# Nanobody mutants against the shell protein PduA

A glutamate sits on a β-strand of the target amid nonpolar side chains, placing a negative charge on an otherwise greasy patch. The target is PduA, the propanediol utilization polyhedral body protein of the Klebsiella/Raoultella group, and the binder is a nanobody (VHH). All structures are computed, and every statement about binding rests on a prediction for the interface rather than a measurement.

Target sequence: MKSLGVIETRGLVAAVQAVDAACKSAGVSCIGYRKVGSGLVSVCFEGEISAIHTAIERGVAVAALIDPQVKSLTIARPERSVVDALSTLKGRPPRAERCRAA

Starting nanobody: QVQLVESGGGLVRPGGSLRLSCAASGSFFWLQSMGWYRQAPGKQRELVARIAVNGRTNYADSVKGRFTISRDNAKNAVYLQMNSLKPEDTAVYYCNAIQVGTDKPAYWGQGTQVTVSS

A model of the two together, with the target as the first chain:
Amino acid sequence: MKSLGVIETRGLVAAVQAVDAACKSAGVSCIGYRKVGSGLVSVCFEGEISAIHTAIERGVAVAALIDPQVKSLTIARPERSVVDALSTLKGRPPRAERCRAA
Amino acid sequence: QVQLVESGGGLVRPGGSLRLSCAASGSFFWLQSMGWYRQAPGKQRELVARIAVNGRTNYADSVKGRFTISRDNAKNAVYLQMNSLKPEDTAVYYCNAIQVGTDKPAYWGQGTQVTVSS
């Protein structure tokens, strides 16, 4: 069972930078993103829990240079309602060559 | 940290309608389970309606067919449409949020009073 990591930024630029940094730092996959209102963007990752923690830490650090209000969330064992909501994500995987190259 | 602010309560005659709103602040609203609870004087707080992350709804038997919970993820808001109100619906109504899949405690609003009386 894979864990879920989420980074939420103001604006897509910070989100793209978070994805790039996260995927280069650990063995996670970006499973997509979602615009969640008020200019906020959530980007989502799946992977083993330790890889998720590493990826989130690095992604947030990079995103914070653009959006100091960046937030993160880790869900170790997503339940069905969360898994169902992931079907609304866009752009999965948005940078497959970047994630594989890392 | 999530803050929840309820609005829309008031005094209404039996058979009337009210629409409660709950404005949520903070991140990850689309990954929160949201609910409405109520507490009448001398009674324990009880679930009225809950809406899951995937949109599935659940209602107390006493309100089924009369109340409708909904959410607007773009506005970080949850609503309770209350129709065919009865005096026994009189209570303080509380908005509730749960960050699903985490150990975080539930978040509660301050409550809004609904009074159904002649």

Residues are numbered sequentially along each chain, without an antibody numbering scheme. The glutamate is the target's E8, and the nanobody's CDR1 covers the strands around it. CDR2 meets a target helix at S81 and D84, while CDR3 reaches target L73, E79 and V82. Each mutant is built from and compared with the working design, the best so far, which is initially the starting nanobody.

## 1. F28V, W30F, T102I

This mutant is expected to reduce affinity sharply and has no reliable pose. In the working design, CDR1's F28 lies against target V6, E8 and K71–L73. W30 contacts target R34, V36, C44 and L89 and hydrogen-bonds to S42, whereas T102 in CDR3 only grazes the target. Shrinking both aromatic residues probably leaves the strands poorly covered, and phenylalanine lacks tryptophan's hydrogen-bond donor.

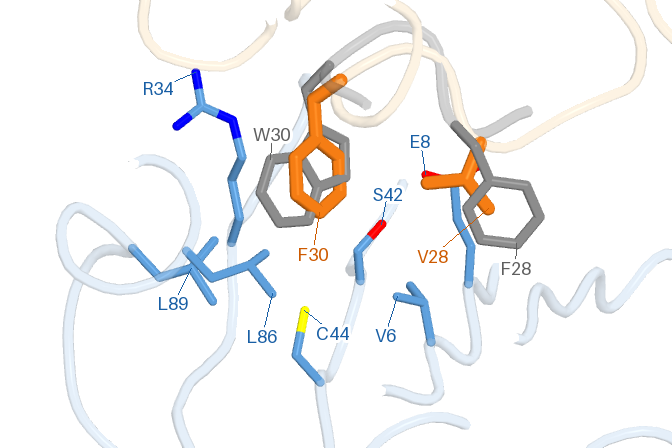
W30F and F28V near target V6, E8, R34 and S42, with old side chains in gray, new ones in orange and target residues in blue. Only one of the repeated predictions is pictured each time, with dashes for its possible hydrogen bonds; only those that persist from model to model count as bonds in the text.

## 2. F28K, G101D, T102I

A large reduction in affinity is expected, again without a dependable pose. Lysine at 28 could in principle pair with target E8, but it gives up the flat ring lying on V6 and L73. Aspartate at 101 in CDR3 brings a negative charge near target E79. Either could be responsible.

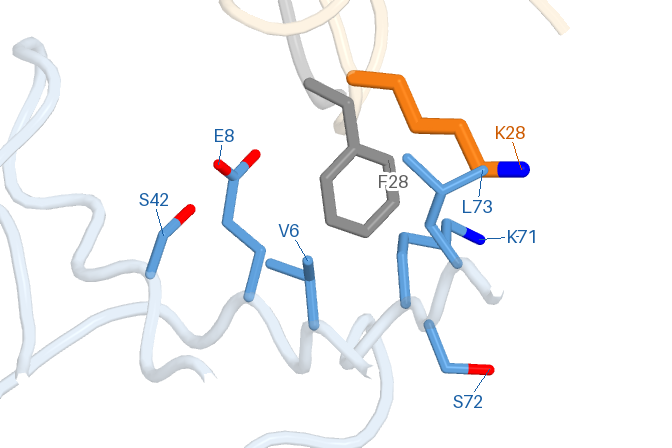
F28K, laid onto the earlier design's pose, near target V6, E8, K71 and L73.

## 3. Q32M, T102D, A106E

These changes are expected to leave affinity about the same, and none is kept. Binder positions 32 and 106 make no steady contact before or after. D102 now rests on target A76 and hydrogen-bonds to its backbone, and the binder's K104 gains a salt bridge to target E79. Meanwhile, the binder loses S27's hydrogen bond to E8 and V100's packing on E79, so gains and losses may cancel.

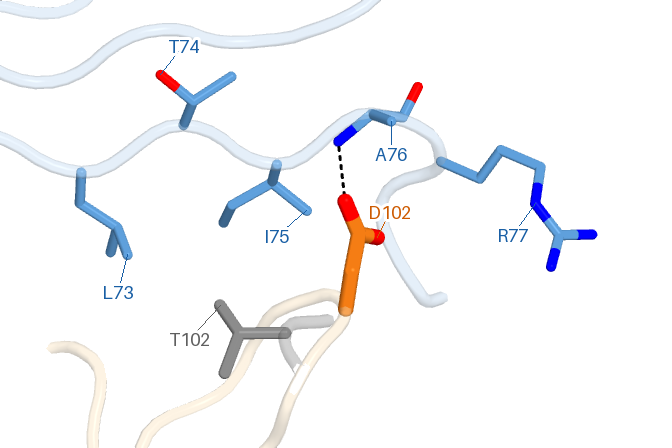
T102D beside the target segment from L73 to R77.

## 4. F28M, Q99M, G101H

Affinity is expected to fall substantially. M28 reaches the same target residues as phenylalanine, and M99 stays on target L73. H101 adds packing on target I75, P78 and E79 and a hydrogen bond to the E79 backbone, while binder S27 and V100 lose their contacts with E8 and E79, respectively. The contacts do not readily explain so large a drop, though flexible methionine may fit less snugly than a ring.

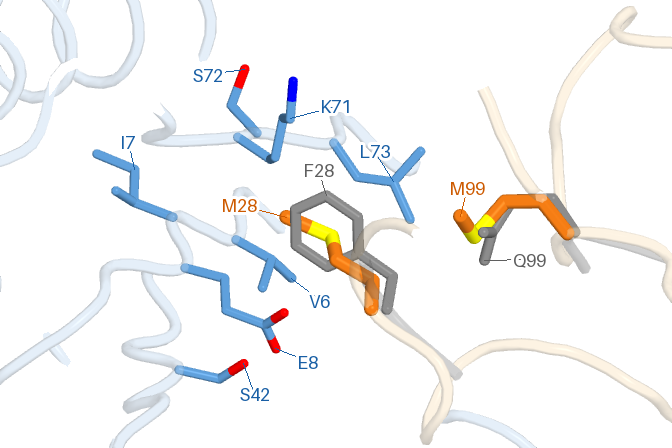
F28M and Q99M near target V6, E8, K71 and L73.

## 5. S27L, L31Y, T102S

The mutant is expected to reduce affinity greatly, and its placement on the target is uncertain. Leucine at 27 removes the hydroxyl that bonds to target E8. Binder L31 only brushes target V6, L73 and V82, and a larger, more polar tyrosine may not fit this nonpolar spot. T102S trims a marginal side chain.

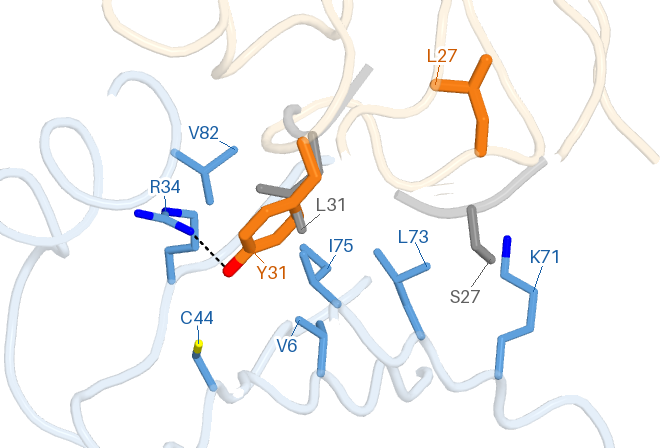
L31Y and S27L near target V6, K71, L73 and V82.

## 6. W30Y, V53I, G101Q

Here the expectation is a steep reduction in affinity. Y30 hydrogen-bonds to target E8 and S42 and contacts V36 and L86, but gives up tryptophan's packing on R34, C44 and L89. I53 in CDR2 extends from target S81 to V82, and Q101 packs along the target loop, bonding to the backbone of R77 and E79. Binder S27 loses its bond to E8, and N54 its bond to D84 and contact with S81. The new contacts apparently cannot offset these losses.

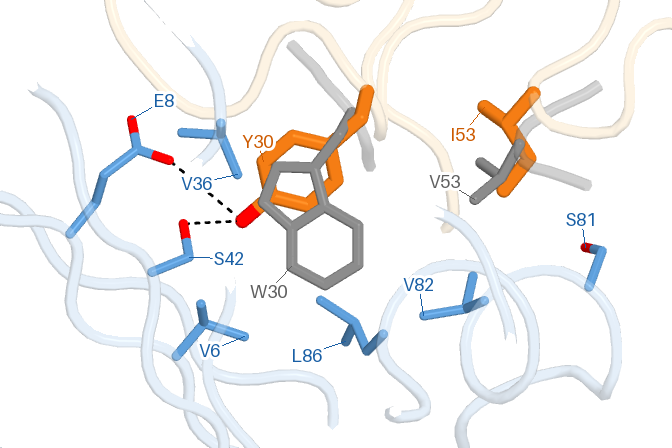
W30Y and V53I near target E8, V36, S42, S81 and V82.

## 7. V53A, N54L, V100F

This combination is expected to enhance affinity and becomes the working design. Where V100 touched target E79 and V82, F100 spans L73, I75 and V82, a nonpolar patch well suited to an aromatic ring. A53 draws back from the target helix, and L54 trades a hydrogen bond to D84 for packing on D84 and A85.

Binder S33 gains a hydrogen bond to target S81, as does the G101 backbone to E79. F28's backbone bond to E8 and Q99's contact with L73 disappear. Better nonpolar coverage is a plausible cause, but no change is tested alone.

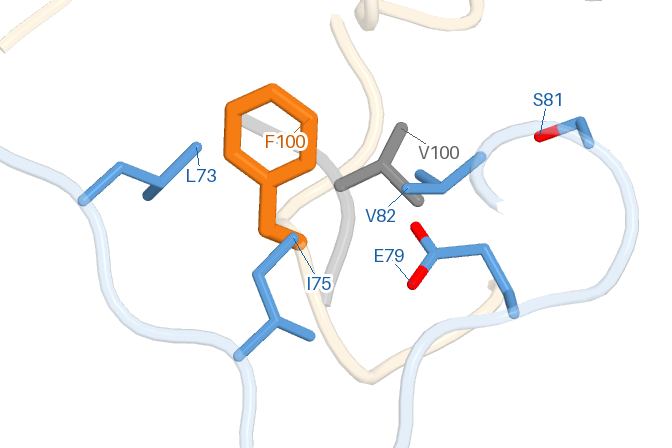
V100F among target L73, I75, E79 and V82.

## 8. L54N, F100V, A106D

Two reversions and an added aspartate are expected to reduce affinity markedly. N54 recovers its hydrogen bond to target D84, but V100 covers only L73 and I75, leaving V82. The bonds from binder S33 and G101 vanish, and D106 stays clear of the target. This suggests that alanine at 53 is not enough without F100, L54 or both.

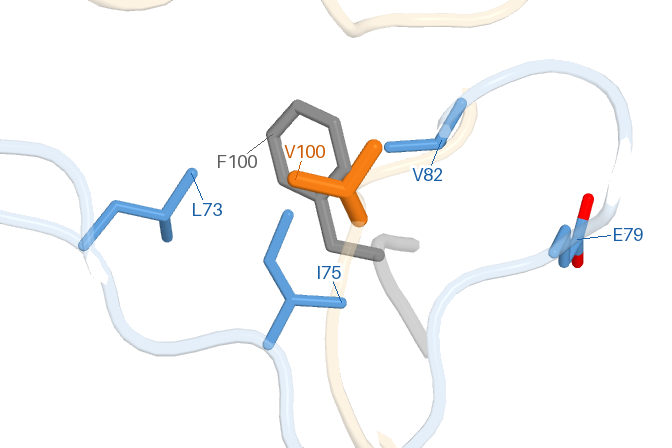
F100V near target L73, I75, E79 and V82.

## 9. S27G, F100W, G101D

Affinity is expected to drop sharply, and no trustworthy pose emerges. Glycine removes the binder's hydroxyl at 27, a partner of target E8. Tryptophan may be too bulky for the patch that F100 occupies, and D101 again places an acid near target E79, to which the G101 backbone is bonded in the working design.

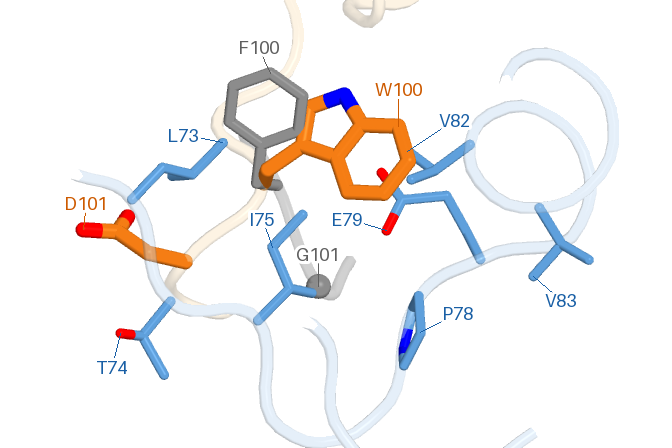
F100W and G101D, laid onto the earlier design's pose, near target L73, I75, E79 and V82.

## 10. F28I, S33V, A52I

These changes are expected to reduce affinity severely and leave the pose unresolved. Isoleucine keeps position 28 nonpolar but lacks the ring's flat face for the target strands. V33 cannot repeat serine's side-chain bond to target S81, and I52 adds bulk in CDR2 beside that same residue.

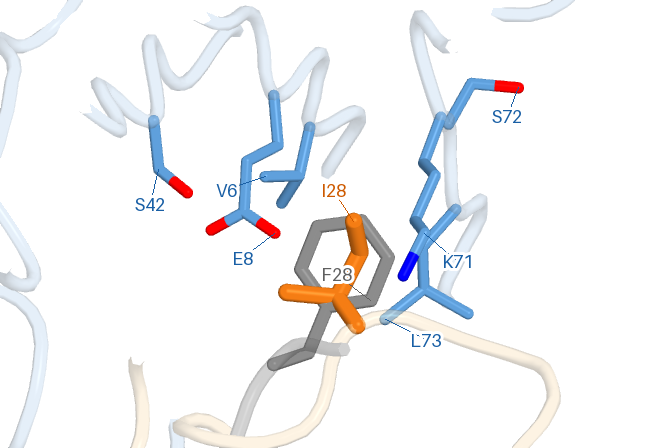
F28I near target V6, E8, K71 and L73.

## 11. L54P, G101L, D103N

A substantial reduction in affinity is expected. P54 keeps contact with target D84 but loses A85. L101 packs on target L73 and I75, in place of glycine's backbone bond to E79, and N103 loses aspartate's faint contact with E79. Proline may constrain CDR2, and the extra nonpolar contact may be a poor exchange for a bond that positions CDR3.

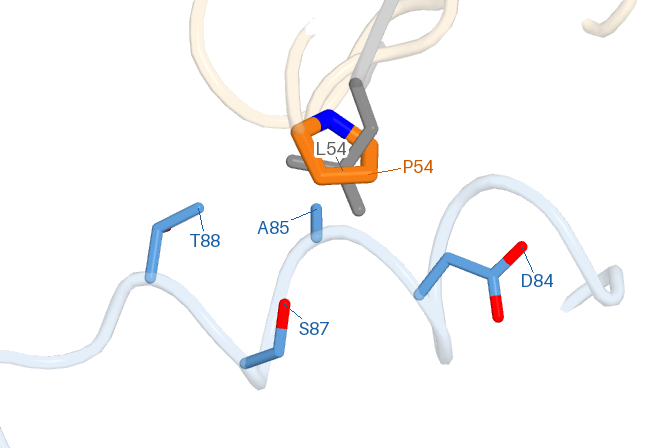
L54P beside target D84, A85, S87 and T88.

## 12. A53V, F100V, T102D

Expected affinity falls steeply, with no credible pose. Both valines occur in the starting nanobody, and D102 is accommodated in mutant 3, so none of these residues is unworkable everywhere. Removing the F100 ring from target L73, I75 and V82 probably contributes, although it hardly accounts for the loss of the pose.

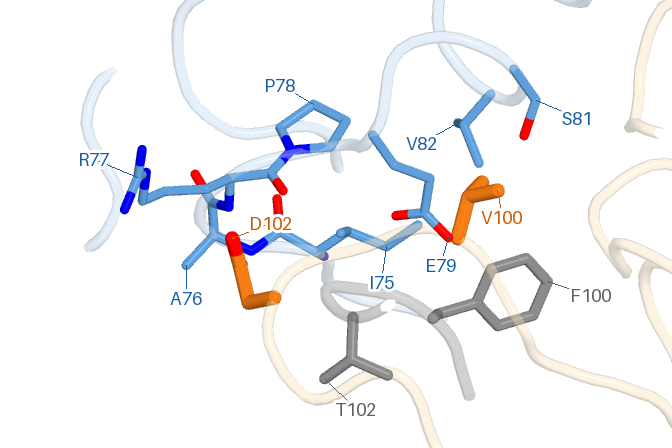
F100V and T102D, laid onto the earlier design's pose, near target I75, A76, E79 and V82.

## 13. S33P, A53I, F100V

This mutant is expected to reduce affinity greatly and cannot be placed with confidence. Proline removes the hydroxyl at 33 that bonds to target S81 and restricts the CDR1 backbone. I53 adds bulk against the target helix, while V100 again offers less surface to the nonpolar patch.

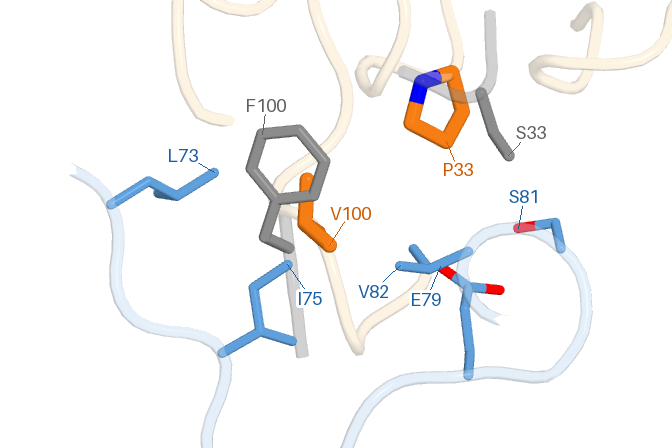
F100V and S33P near target L73, I75, S81 and V82.

## 14. R56E, F100A, D103Y

The expected effect is a large reduction in affinity. A100 makes no steady target contact, and the binder's G101 loses its backbone bond to E79. Y103 only skims target L73–I75, and position 56 in CDR2 stays off the interface despite its charge reversal. The vacated patch on target L73, I75 and V82 is the likeliest cause.

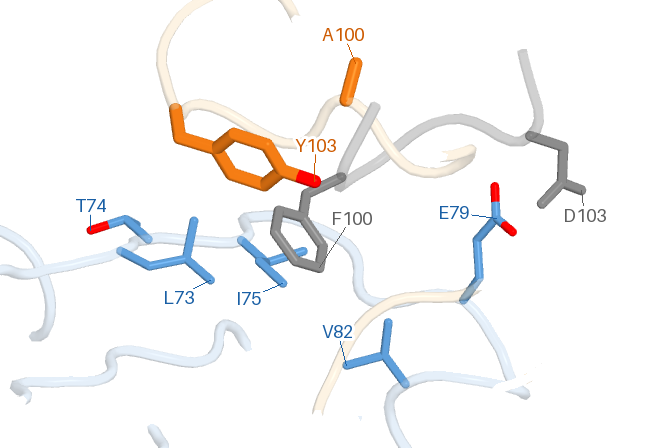
F100A and D103Y near target L73, T74, I75 and V82.

## 15. W30V, A52R, L54H

Affinity is expected to suffer heavily, and the pose is unreliable. Valine is probably too small to replace W30, which here reaches from target R34 and V36 to A85 and L89, and its side chain cannot bond to S42. In CDR2, R52 introduces a long cation near target S81, and H54 replaces the leucine lying on D84 and A85.

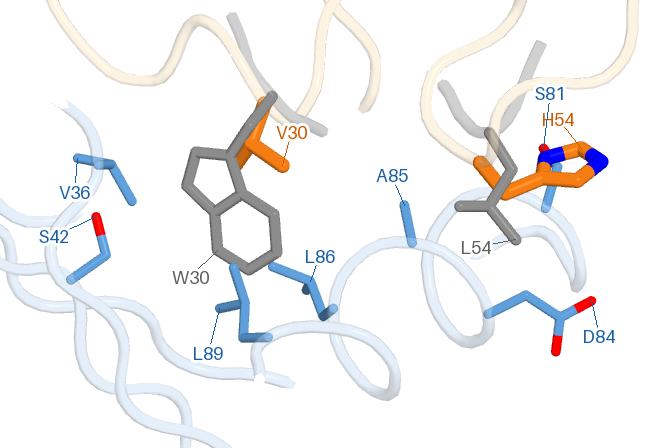
W30V and L54H near target V36, S42, D84, A85 and L89.

## 16. S27T, A53G, G101L

These changes are expected to reduce affinity sharply, with no well-defined pose. T27 retains a hydroxyl that could serve target E8, and G53 removes a methyl group that scarcely meets the helix. L101 may disturb the backbone bond to target E79, as in mutant 11, but the working design's contacts offer no clear explanation.

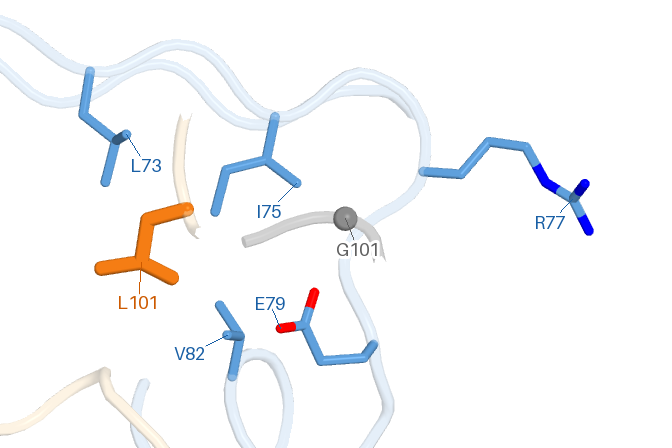
G101L, laid onto the earlier design's pose, near target L73, I75, R77 and E79.

## 17. L54K, G101N, T102H

An enhancement of affinity is expected, and this mutant becomes the working design. K54 exchanges packing on target D84 and A85 for a hydrogen bond to S87. N101 bonds to the backbone of target A76 and R77. H102, replacing a threonine that hardly met the target, lies against R77, pairs with it backbone to backbone and hydrogen-bonds to E79.

Elsewhere in the binder, F100 gains a backbone-to-backbone bond with E79, I98 packs on E79 and A53 settles on A85, while S33 loses its bond to S81. The exposed backbone of the target loop suits polar partners, and the new network probably secures CDR3, though the changes' separate effects are unknown.

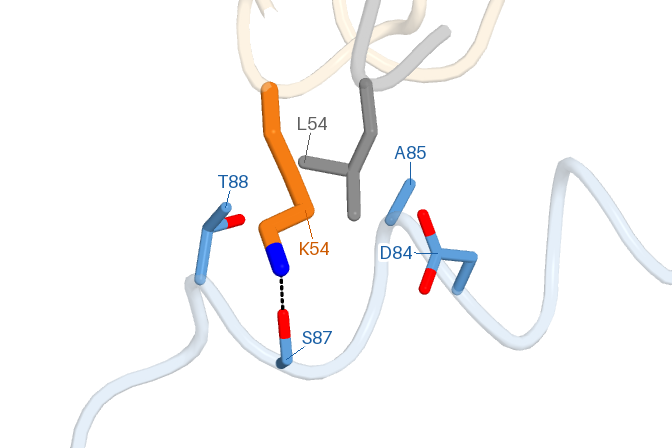
L54K beside target D84, A85, S87 and T88.

## 18. S27G, S33G, F100Y

The mutant is expected to reduce affinity considerably, although its contacts change little. Y100 keeps phenylalanine's packing on target L73, I75 and V82 and its backbone bond to E79. G27 turns a glancing contact with target K71 into a backbone hydrogen bond, G33 remains marginal at S81, and binder K54 gains contact with A85. The contacts do not explain the result; a hydroxyl in a nonpolar patch or a more flexible CDR1 could be responsible.

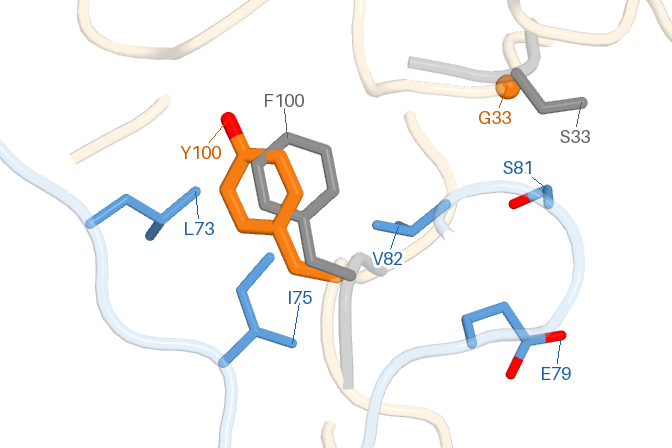
F100Y and S33G near target L73, I75, S81 and V82.

## 19. W30T, A53L, H102D

A severe reduction in affinity is expected, with no dependable pose. Threonine cannot match W30's reach across the target strands, and L53 may crowd target A85. D102 removes the ring lying on target R77 and puts an acid beside histidine's former partner, E79.

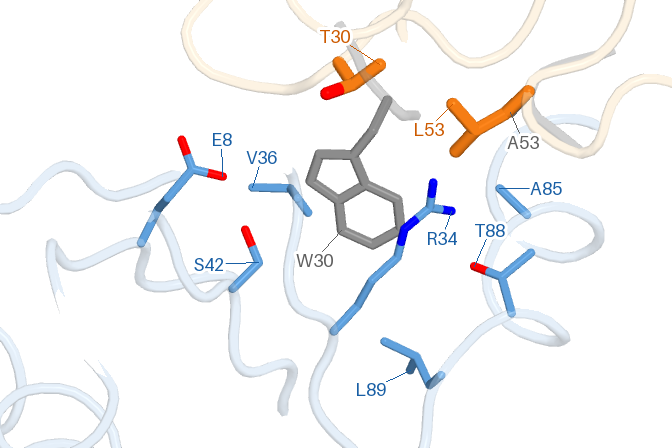
W30T and A53L, laid onto the earlier design's pose, near target R34, V36, S42, A85 and L89.

## The final design and what the target favors

The best design is mutant 17, which carries V53A, N54K, V100F, G101N and T102H relative to the start. Its interface is predicted with confidence, and it is expected to enhance affinity greatly over the starting nanobody.

Final nanobody: QVQLVESGGGLVRPGGSLRLSCAASGSFFWLQSMGWYRQAPGKQRELVARIAAKGRTNYADSVKGRFTISRDNAKNAVYLQMNSLKPEDTAVYYCNAIQFNHDKPAYWGQGTQVTVSS

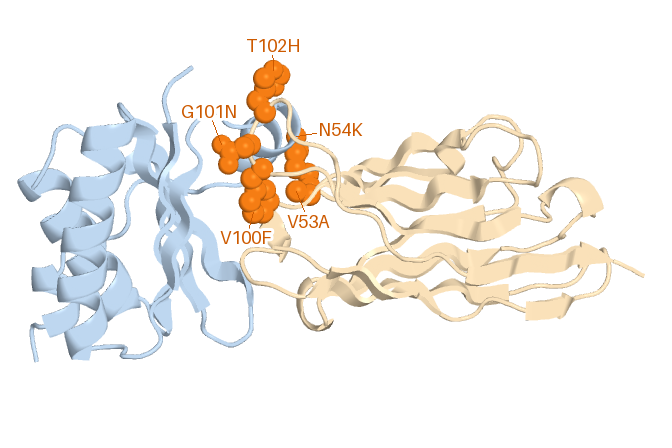
The whole final complex, with the target in pale blue, the binder in pale orange and side chains that differ from the start as orange spheres.

The predictions favor three aromatic anchors on the binder. F28 covers target V6, E8 and K71–L73; W30 spans R34, V36, C44 and L89 while bonding to S42; and F100 covers L73, I75 and V82. Every mutant that replaces one of them is expected to bind far more weakly, even when the substitute is aromatic, although other changes always come with it.

Along the target's A76–E79 loop, the predictions favor hydrogen-bonding partners, here N101, H102 and the F100 backbone. Polarity alone is no guarantee, since histidine and glutamine at 101 also bond to this loop in mutants that fare poorly. Against the helix, the favored design has a small alanine at 53 facing target A85 and a long, polar lysine at 54 reaching S87.

On the same combined evidence, the predictions argue against shrinking the anchors, putting tyrosine or tryptophan at 100, placing aspartate or leucine at 101, and adding bulk at 52 or 53 beside the target helix.